# Fitting a helical minibinder to a DUF2577 family protein

Target, a DUF2577 family protein from Eubacteriales: MEDNPYSSFWQAIRQEIAEQRIPANVTGTVTSAAPLKIKMGNIELDQNDVKVNALLRGDDALRLGDTVLMTPRGDQQLFYVLCKVVGA

Starting binder, 68 residues in three helices: SMSEELMLEAPTMLAKAERALPNPSKKDMKEIMKKLRALKKALKEGTPEEKEEKFSELQDAVEEAVNN

Structure prediction before any mutation:
Amino acid sequence: MEDNPYSSFWQAIRQEIAEQRIPANVTGTVTSAAPLKIKMGNIELDQNDVKVNALLRGDDALRLGDTVLMTPRGDQQLFYVLCKVVGA
Amino acid sequence: SMSEELMLEAPTMLAKAERALPNPSKKDMKEIMKKLRALKKALKEGTPEEKEEKFSELQDAVEEAVNN
Repeated sequence: MEDNPYSSFWQAIRQEIAEQRIPANVTGTVTSAAPLKIKMGNIELDQNDVKVNALLRGDDALRLGDTVLMTPRGDQQLFYVLCKVVGA
Repeated sequence: SMSEELMLEAPTMLAKAERALPNPSKKDMKEIMKKLRALKKALKEGTPEEKEEKFSELQDAVEEAVNN
């Protein structure tokens, strides 16, 4: 194991959390449409944290207050925003 | 559950922190790792109140490091 304190610190952090299981699907609430911000529990996701379904544009664009369904990437550094969800 | 939510939130927060603070100070490294290990223990054997407390402590340590 390399002992470079900067690169090894974040590697050690990732090792400490590597066995965590993540949910396949998570929800969030749009707290800003431009710039895009989505609240997921206690965490704010910004444009660097998400990729948005290309169909969520125009009339179907994300708007303040929308609830969205997301799926995390396996490394948890990115969330794919799949669709809006509403009560039936 | 709370544990499942925190197991998603903590890694997400730390991934964001890495992007904001790629080279933390030695003091910040120690504090963040200490709080992470405390949270892991609370997730394994703690009450819901302990889990929330340790998550908040980790979040505070990360925010302090990023804002220095």

The site includes a target helix bearing Tyr6, Phe9, Trp10, Ile13, Glu16 and Ile17, and the following loop, Gln20 to Pro23. Nonpolar Val26, Met40, Ile43, Pro72 and Phe79 also contribute, alongside polar Asn42, Asp46, Asp49, Gln76 and Gln77. All structures and binding outcomes here come from a model, and none has been measured.

Each round mutates the current lead, the best design so far. At first this is the starting binder, which the model cannot place reliably on the target.

## The binder's first two helices and their connecting loop

Round 1 tries Met29→Tyr in helix 2, and the prediction is about level with the start. Neither version has a dependable placement, so no contacts show what the aromatic ring does. Met29 stays.

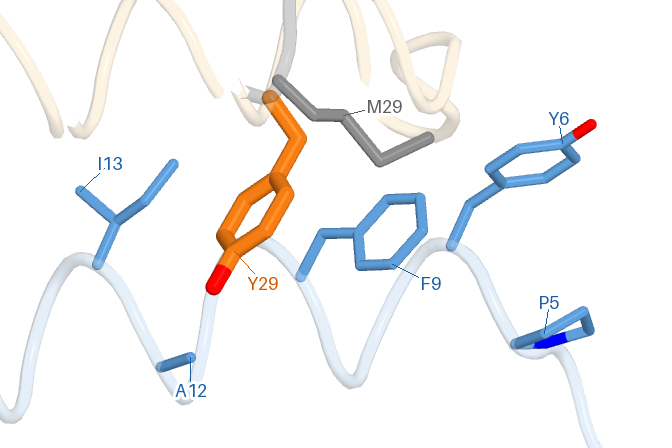
Met29→Tyr, with the old side chain gray, the new one orange, and target Pro5, Tyr6, Phe9, Ala12 and Ile13 blue. Throughout, dashed lines are the polar contacts of just the one model drawn; only those that persist from model to model count as bonds in the text.

Round 2 makes Leu21→His in the loop and also comes out about even. Trading a greasy side chain for a more polar ring leaves the binding mode unresolved, and the starting design remains the current lead.

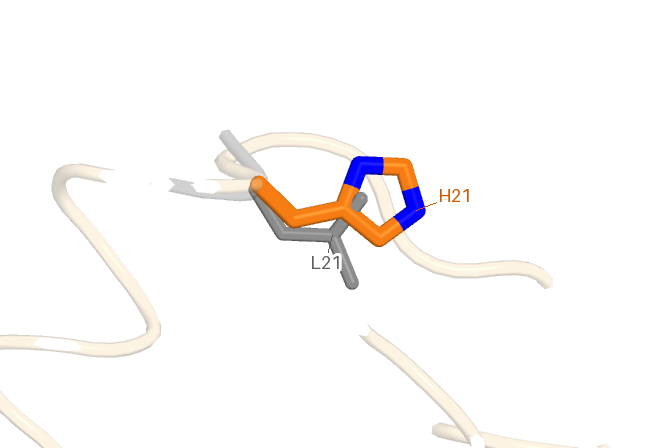
Leu21→His, with no target residue near enough to be drawn.

Round 3 combines Thr12→Tyr + Arg37→Tyr, in helices 1 and 2, and comes out behind in the prediction. The pair adds aromatic bulk and removes a positive charge, but with no trustworthy complex before or after, contacts cannot explain the loss. Both are dropped.

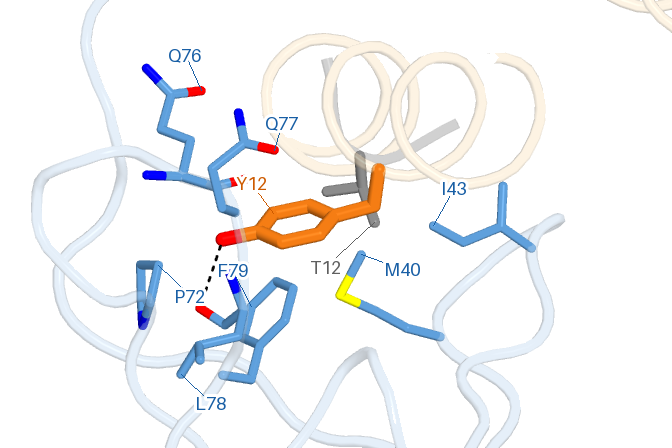
Thr12→Tyr, with target residues including Met40, Ile43, Pro72 and Phe79.

In round 4, Pro11→Glu + Pro22→Ser comes out ahead in the prediction. The binder now takes a definite position: Glu11 in helix 1 rests against target Ile17 and Gln76, while Ser22 in the loop just grazes target Tyr6. Proline restricts the backbone and cannot donate a helical hydrogen bond, so its removal may regularize the helix, relax the loop, or both. Neither mutation is tested alone, and both enter the current lead.

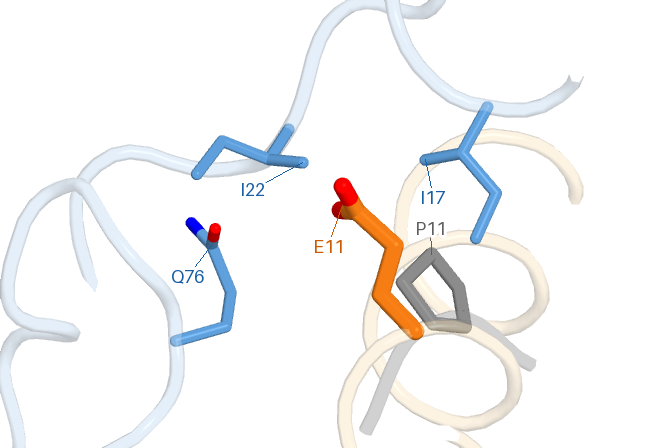
Pro11→Glu beside target Ile17, Ile22 and Gln76.

Round 5 repeats Leu21→His, which this time comes out ahead and is kept. Leu21 lies against target Trp10, whereas His21 has no lasting target contact. Elsewhere, binder Glu4, Ala15 and Pro24 gain contacts with target Arg21, Gln77 and Phe9, respectively, and binder Arg19 loses a hydrogen bond to target Gln77. The benefit may come from a reseating of the binder. Set beside round 2, this shows that a mutation's predicted value depends on the surrounding sequence.

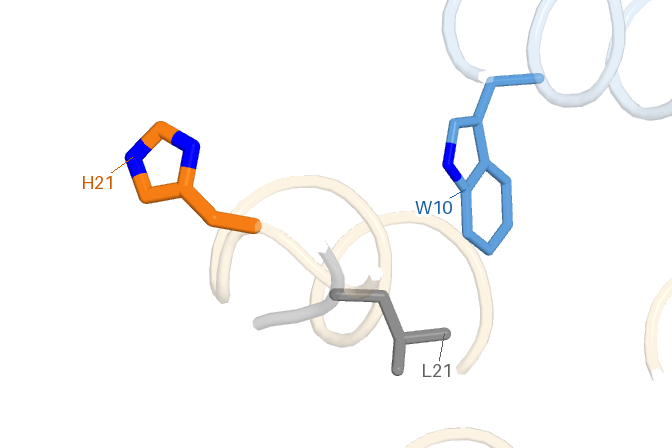
Leu21→His, shown with target Trp10.

## Helix 1, the nonpolar patch and its polar rim

With Leu8→Ile + Ala17→Glu in helix 1, round 6 falls far behind in the prediction. In the current lead, Leu8 nestles among target Ile22, Pro23, Val26, Met40, Pro72 and Phe79, and binder Ala17 touches target Trp10. The mutant has no reliable placement and is discarded. Isoleucine branches next to the backbone and may fit the patch poorly, while glutamate brings bulk and charge to an aromatic contact. Either could be responsible.

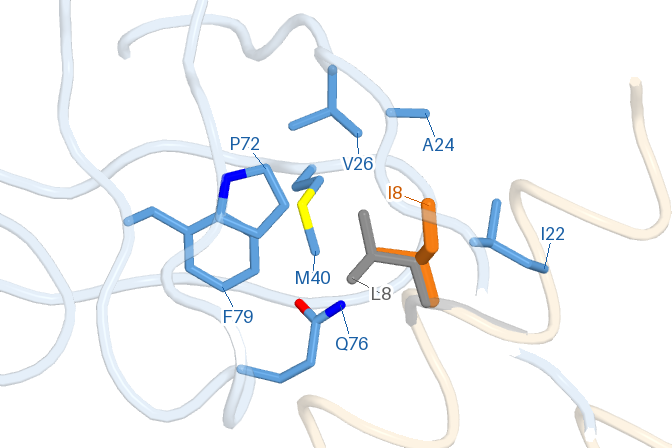
Leu8→Ile, with target residues including Ile22, Val26, Met40, Pro72 and Phe79.

Round 7, Glu9→Thr, also lands far behind. Binder Glu9 lies over target Gly41 and hydrogen-bonds to both the backbone and side chain of target Asn42. With threonine, the model no longer settles on a complex. The shorter side chain probably cannot reach those partners, and it is also less suited to a helix. Glu9 stays.

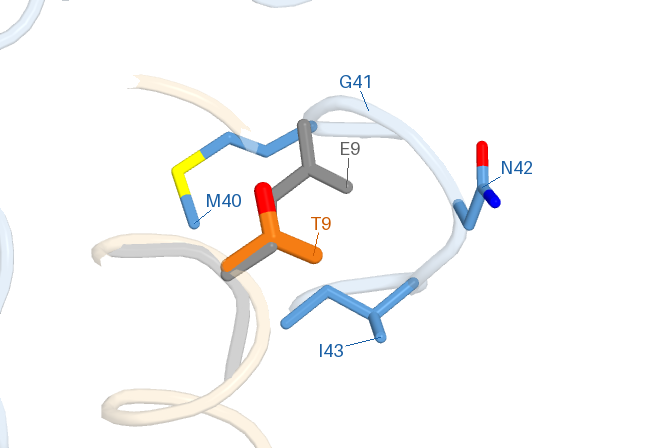
Glu9→Thr, with target Met40, Gly41, Asn42 and Ile43.

Round 8 pairs Lys16→Arg + Lys40→Arg, and the prediction puts it far behind. Lys16 in helix 1 forms salt bridges with target Asp46 and Asp49. Lys40 in helix 2 forms one with target Glu16 and hydrogen-bonds to its backbone. The arginines preserve the charge, yet the binder's placement becomes uncertain, suggesting that size or bonding geometry matters at one or both positions. The lysines remain.

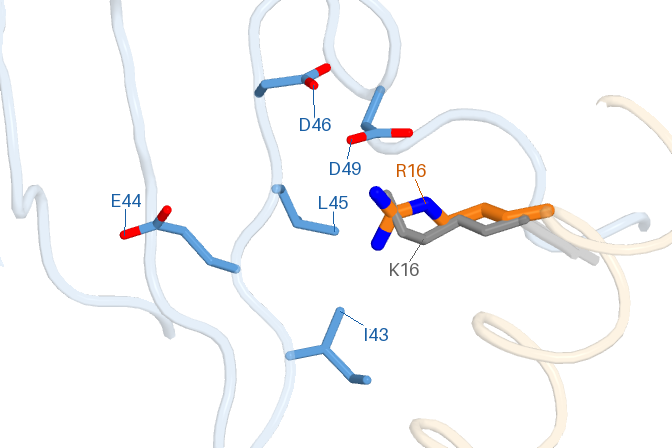
Lys16→Arg, with target Ile43, Glu44, Leu45, Asp46 and Asp49.

Round 9 makes Glu11→Arg and comes out far ahead in the prediction. Glu11 at this stage touches only target Ile17, while Arg11 also reaches target Ile22. Its longer nonpolar stem plausibly spans the isoleucines better. Arg11 joins the current lead, and in later models it also hydrogen-bonds to target Gln76 and to the backbone of target Ile17 and Gln20. Arginine can donate such bonds to carbonyl oxygens, which charged glutamate cannot.

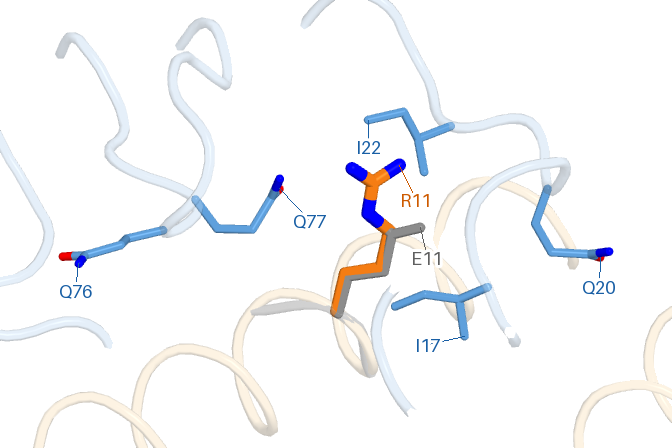
Glu11→Arg among target Ile17, Gln20, Ile22, Gln76 and Gln77.

## The flanks at target Asn42 and Phe9

Gln59→Tyr in helix 3 leaves the prediction essentially unchanged in round 10. Gln59 hydrogen-bonds to the backbone of target Asn42, whereas tyrosine leans on target Ile43. Binder Glu52 also loses a hydrogen bond to target Asn42. The new nonpolar contact may roughly offset the lost polar ones, and Gln59 is retained.

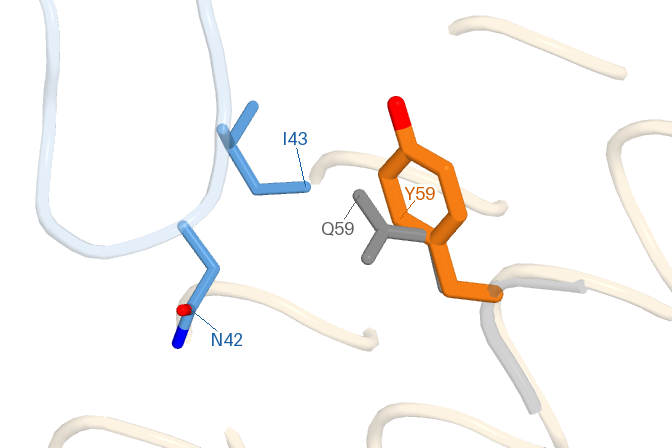
Gln59→Tyr beside target Asn42 and Ile43.

In round 11, Met29→Gln in helix 2 comes out ahead and is carried forward. Met29 touches target Tyr6 and Phe9. Gln29 keeps only the Phe9 contact, while binder Pro24 gains one with target Trp10. Glutamine may let the neighboring loop settle against the target's aromatic rings. The tyrosine of round 1 offers no fair comparison, since that binder has no defined placement.

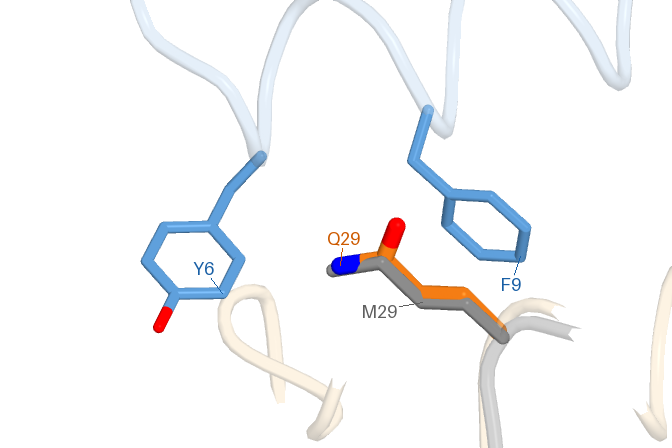
Met29→Gln beside target Tyr6 and Phe9.

## Along the face of helix 1

Round 12 tries Leu8→Pro, which trails far behind in the prediction. Of the whole nonpolar patch that leucine covers, proline touches only target Pro23. Binder Glu9 gains target Ile43, but binder Glu4 loses target Arg21 and Ile22, and binder Gln59 loses its bond to target Asn42. Proline probably leaves the patch unfilled and may distort the helix too. Leu8 stays.

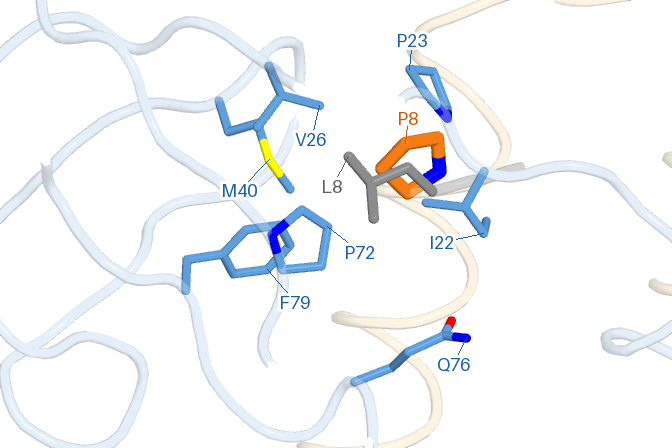
Leu8→Pro, with target residues including Ile22, Pro23, Val26, Met40, Pro72 and Phe79.

Leu14→Val, in round 13, comes out behind and is dropped. Both side chains touch target Trp10 and Ile13, so the local partners do not explain the result. Binder Glu4 and Glu9 gain contacts, but binder Thr12, Arg37 and Lys40 lose packing against target Ile43, Glu16 and Gln20, respectively. The shorter, branched valine may shift how the helices sit.

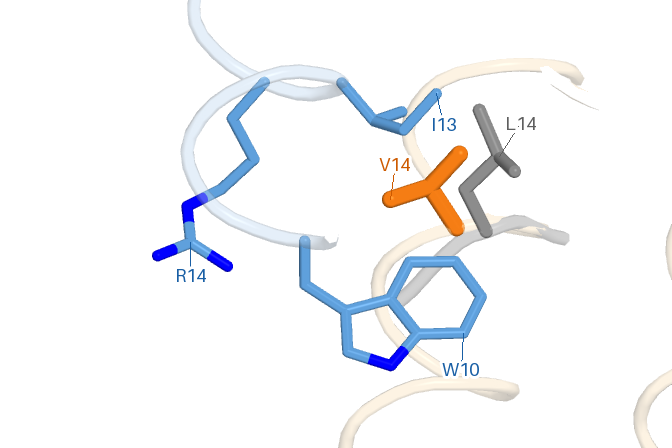
Leu14→Val, with target Trp10, Ile13 and Arg14.

Round 14 introduces Ala15→Arg + Lys16→Glu and finishes behind the current lead. Ala15 fits against target Gln77, whereas Arg15 sits near the like charge of target Arg14. Glu16 on the binder still touches target Asp49, but replaces lysine's salt bridge with another like-charge pairing. Among other shifts, binder Arg11 loses its hydrogen bonds to the target backbone. Repulsion at either position is a plausible cause, and neither mutation is kept.

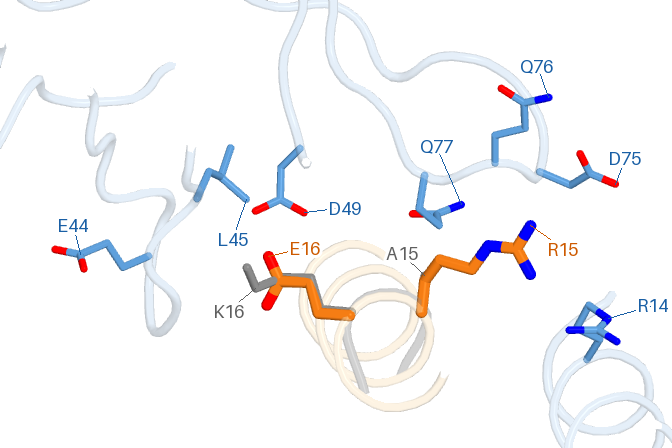
Ala15→Arg + Lys16→Glu, with target residues including Arg14, Asp49 and Gln77.

## Against the target's first helix

Round 15 makes Ile32→Leu in helix 2, and the prediction is roughly a tie. Either isomer rests on target Phe9, and binder Glu4 picks up target Pro23. This contact seems tolerant of where the side chain branches. The current lead keeps Ile32.

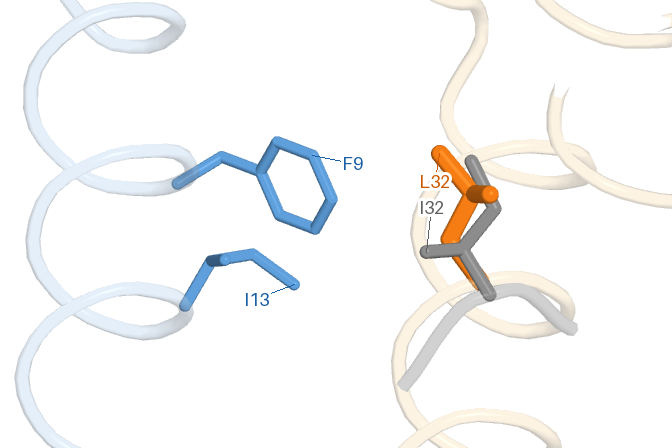
Ile32→Leu, with target Phe9 and Ile13.

In round 16, Met7→Glu in helix 1 comes out far behind. Methionine lies across target Ile17, Gln20 and Ile22, but glutamate retains only Gln20. Other contacts shuffle, with binder Glu4 losing target Arg21 and binder Lys40 losing target Gln20. A carboxylate is costly to remove from water and probably cannot replace a flexible nonpolar chain against the isoleucines. Met7 stays.

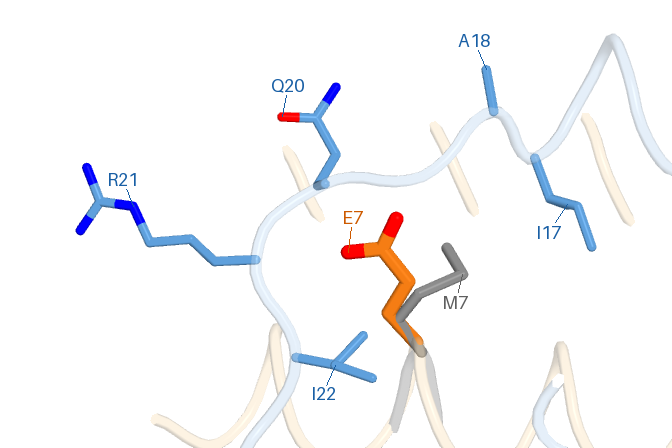
Met7→Glu, with target Ile17, Ala18, Gln20, Arg21 and Ile22.

## The target loops at Asn42 and Arg21

Round 17, Gln59→Glu, runs about level in the prediction and is not adopted. Glutamate loses the hydrogen bond to the backbone of target Asn42 and only brushes that residue. Binder Glu9 gains packing against target Asn42 and Ile43, while binder Thr12 loses Ile43. Together with round 10, this suggests that the Gln59 bond is dispensable.

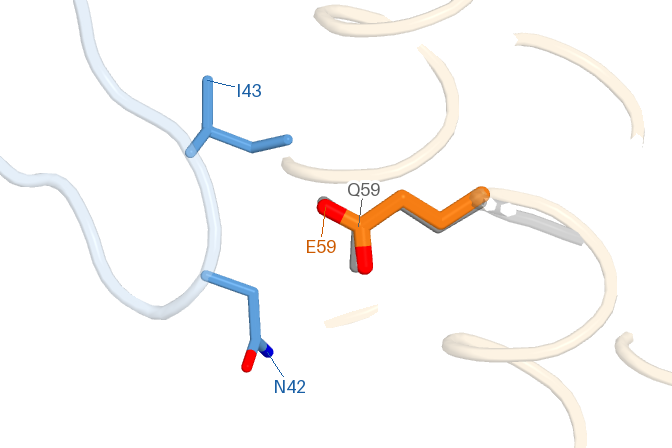
Gln59→Glu beside target Asn42 and Ile43.

Round 18 places Glu4→Val near the start of helix 1 and comes out behind in the prediction. Glu4 touches target Arg21 and Ile22, while valine touches target Ile22 and Pro23. Binder Lys16 gains a salt bridge to target Asp46, but binder Met7 loses target Ile22, and binder Arg11 and Lys40 lose their links to target Gln20. Glutamate may help align this target loop, although no salt bridge to Arg21 is seen. Glu4 is retained.

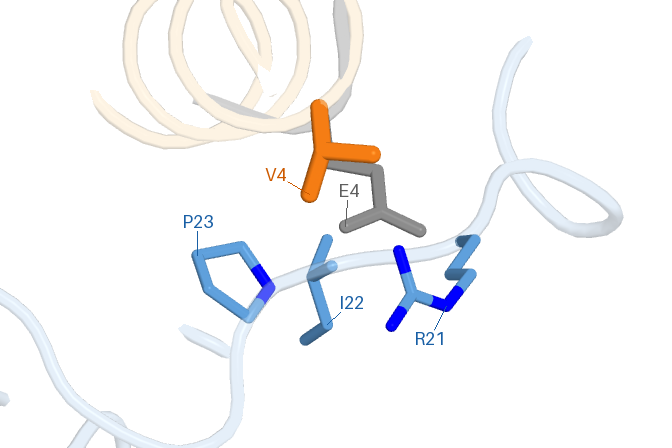
Glu4→Val beside target Arg21, Ile22 and Pro23.

## The whole interface

The best design is the lead from round 11, which differs from the start by Pro11→Arg + Leu21→His + Pro22→Ser + Met29→Gln. It comes out far ahead of the start in the prediction, with a confidently modelled interface.

Final binder: SMSEELMLEARTMLAKAERAHSNPSKKDQKEIMKKLRALKKALKEGTPEEKEEKFSELQDAVEEAVNN

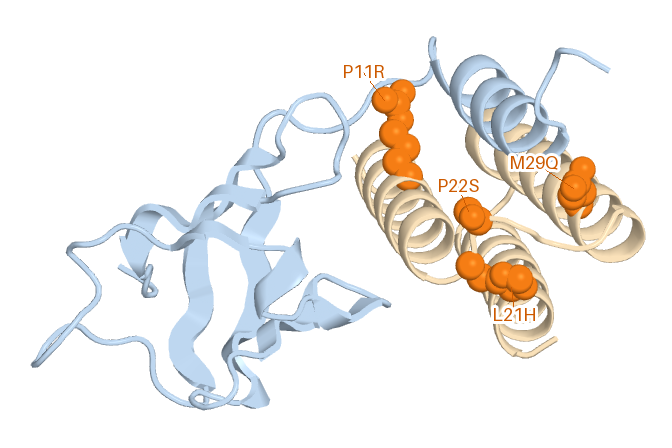
The final complex, with the target pale blue, the binder pale orange, and side chains that differ from the start as orange spheres.

The predictions favor a binder whose first helix carries the center of the interface. They favor leucine at 8 for the patch around target Val26, Met40 and Phe79, flexible nonpolar methionine at 7, and leucine over valine at 14 against target Trp10 and Ile13. Position 11 does best with arginine, which covers target Ile17 and Ile22 while donating hydrogen bonds. At the rim, glutamate is preferred at 9 for target Asn42, and at 4 beside target Arg21.

Complementary charges surround this center in the model: binder Lys16 and Arg19 meet target Asp49, binder Glu18 meets target Arg14, and binder Arg37 and Lys40 meet target Glu16, though none is tested singly. Near the target's aromatic residues, the predictions favor polar His21 and Gln29 on the binder. Position 32 accepts either isoleucine or leucine, and 59 tolerates quite different side chains.

The predictions argue against proline within helix 1, a negative charge at 7, and short branched side chains at 4, 9 and 14. Paired mutations also warn against facing like charges across the interface, and against assuming that isoleucine can stand in for leucine, or arginine for lysine, at a closely fitted contact.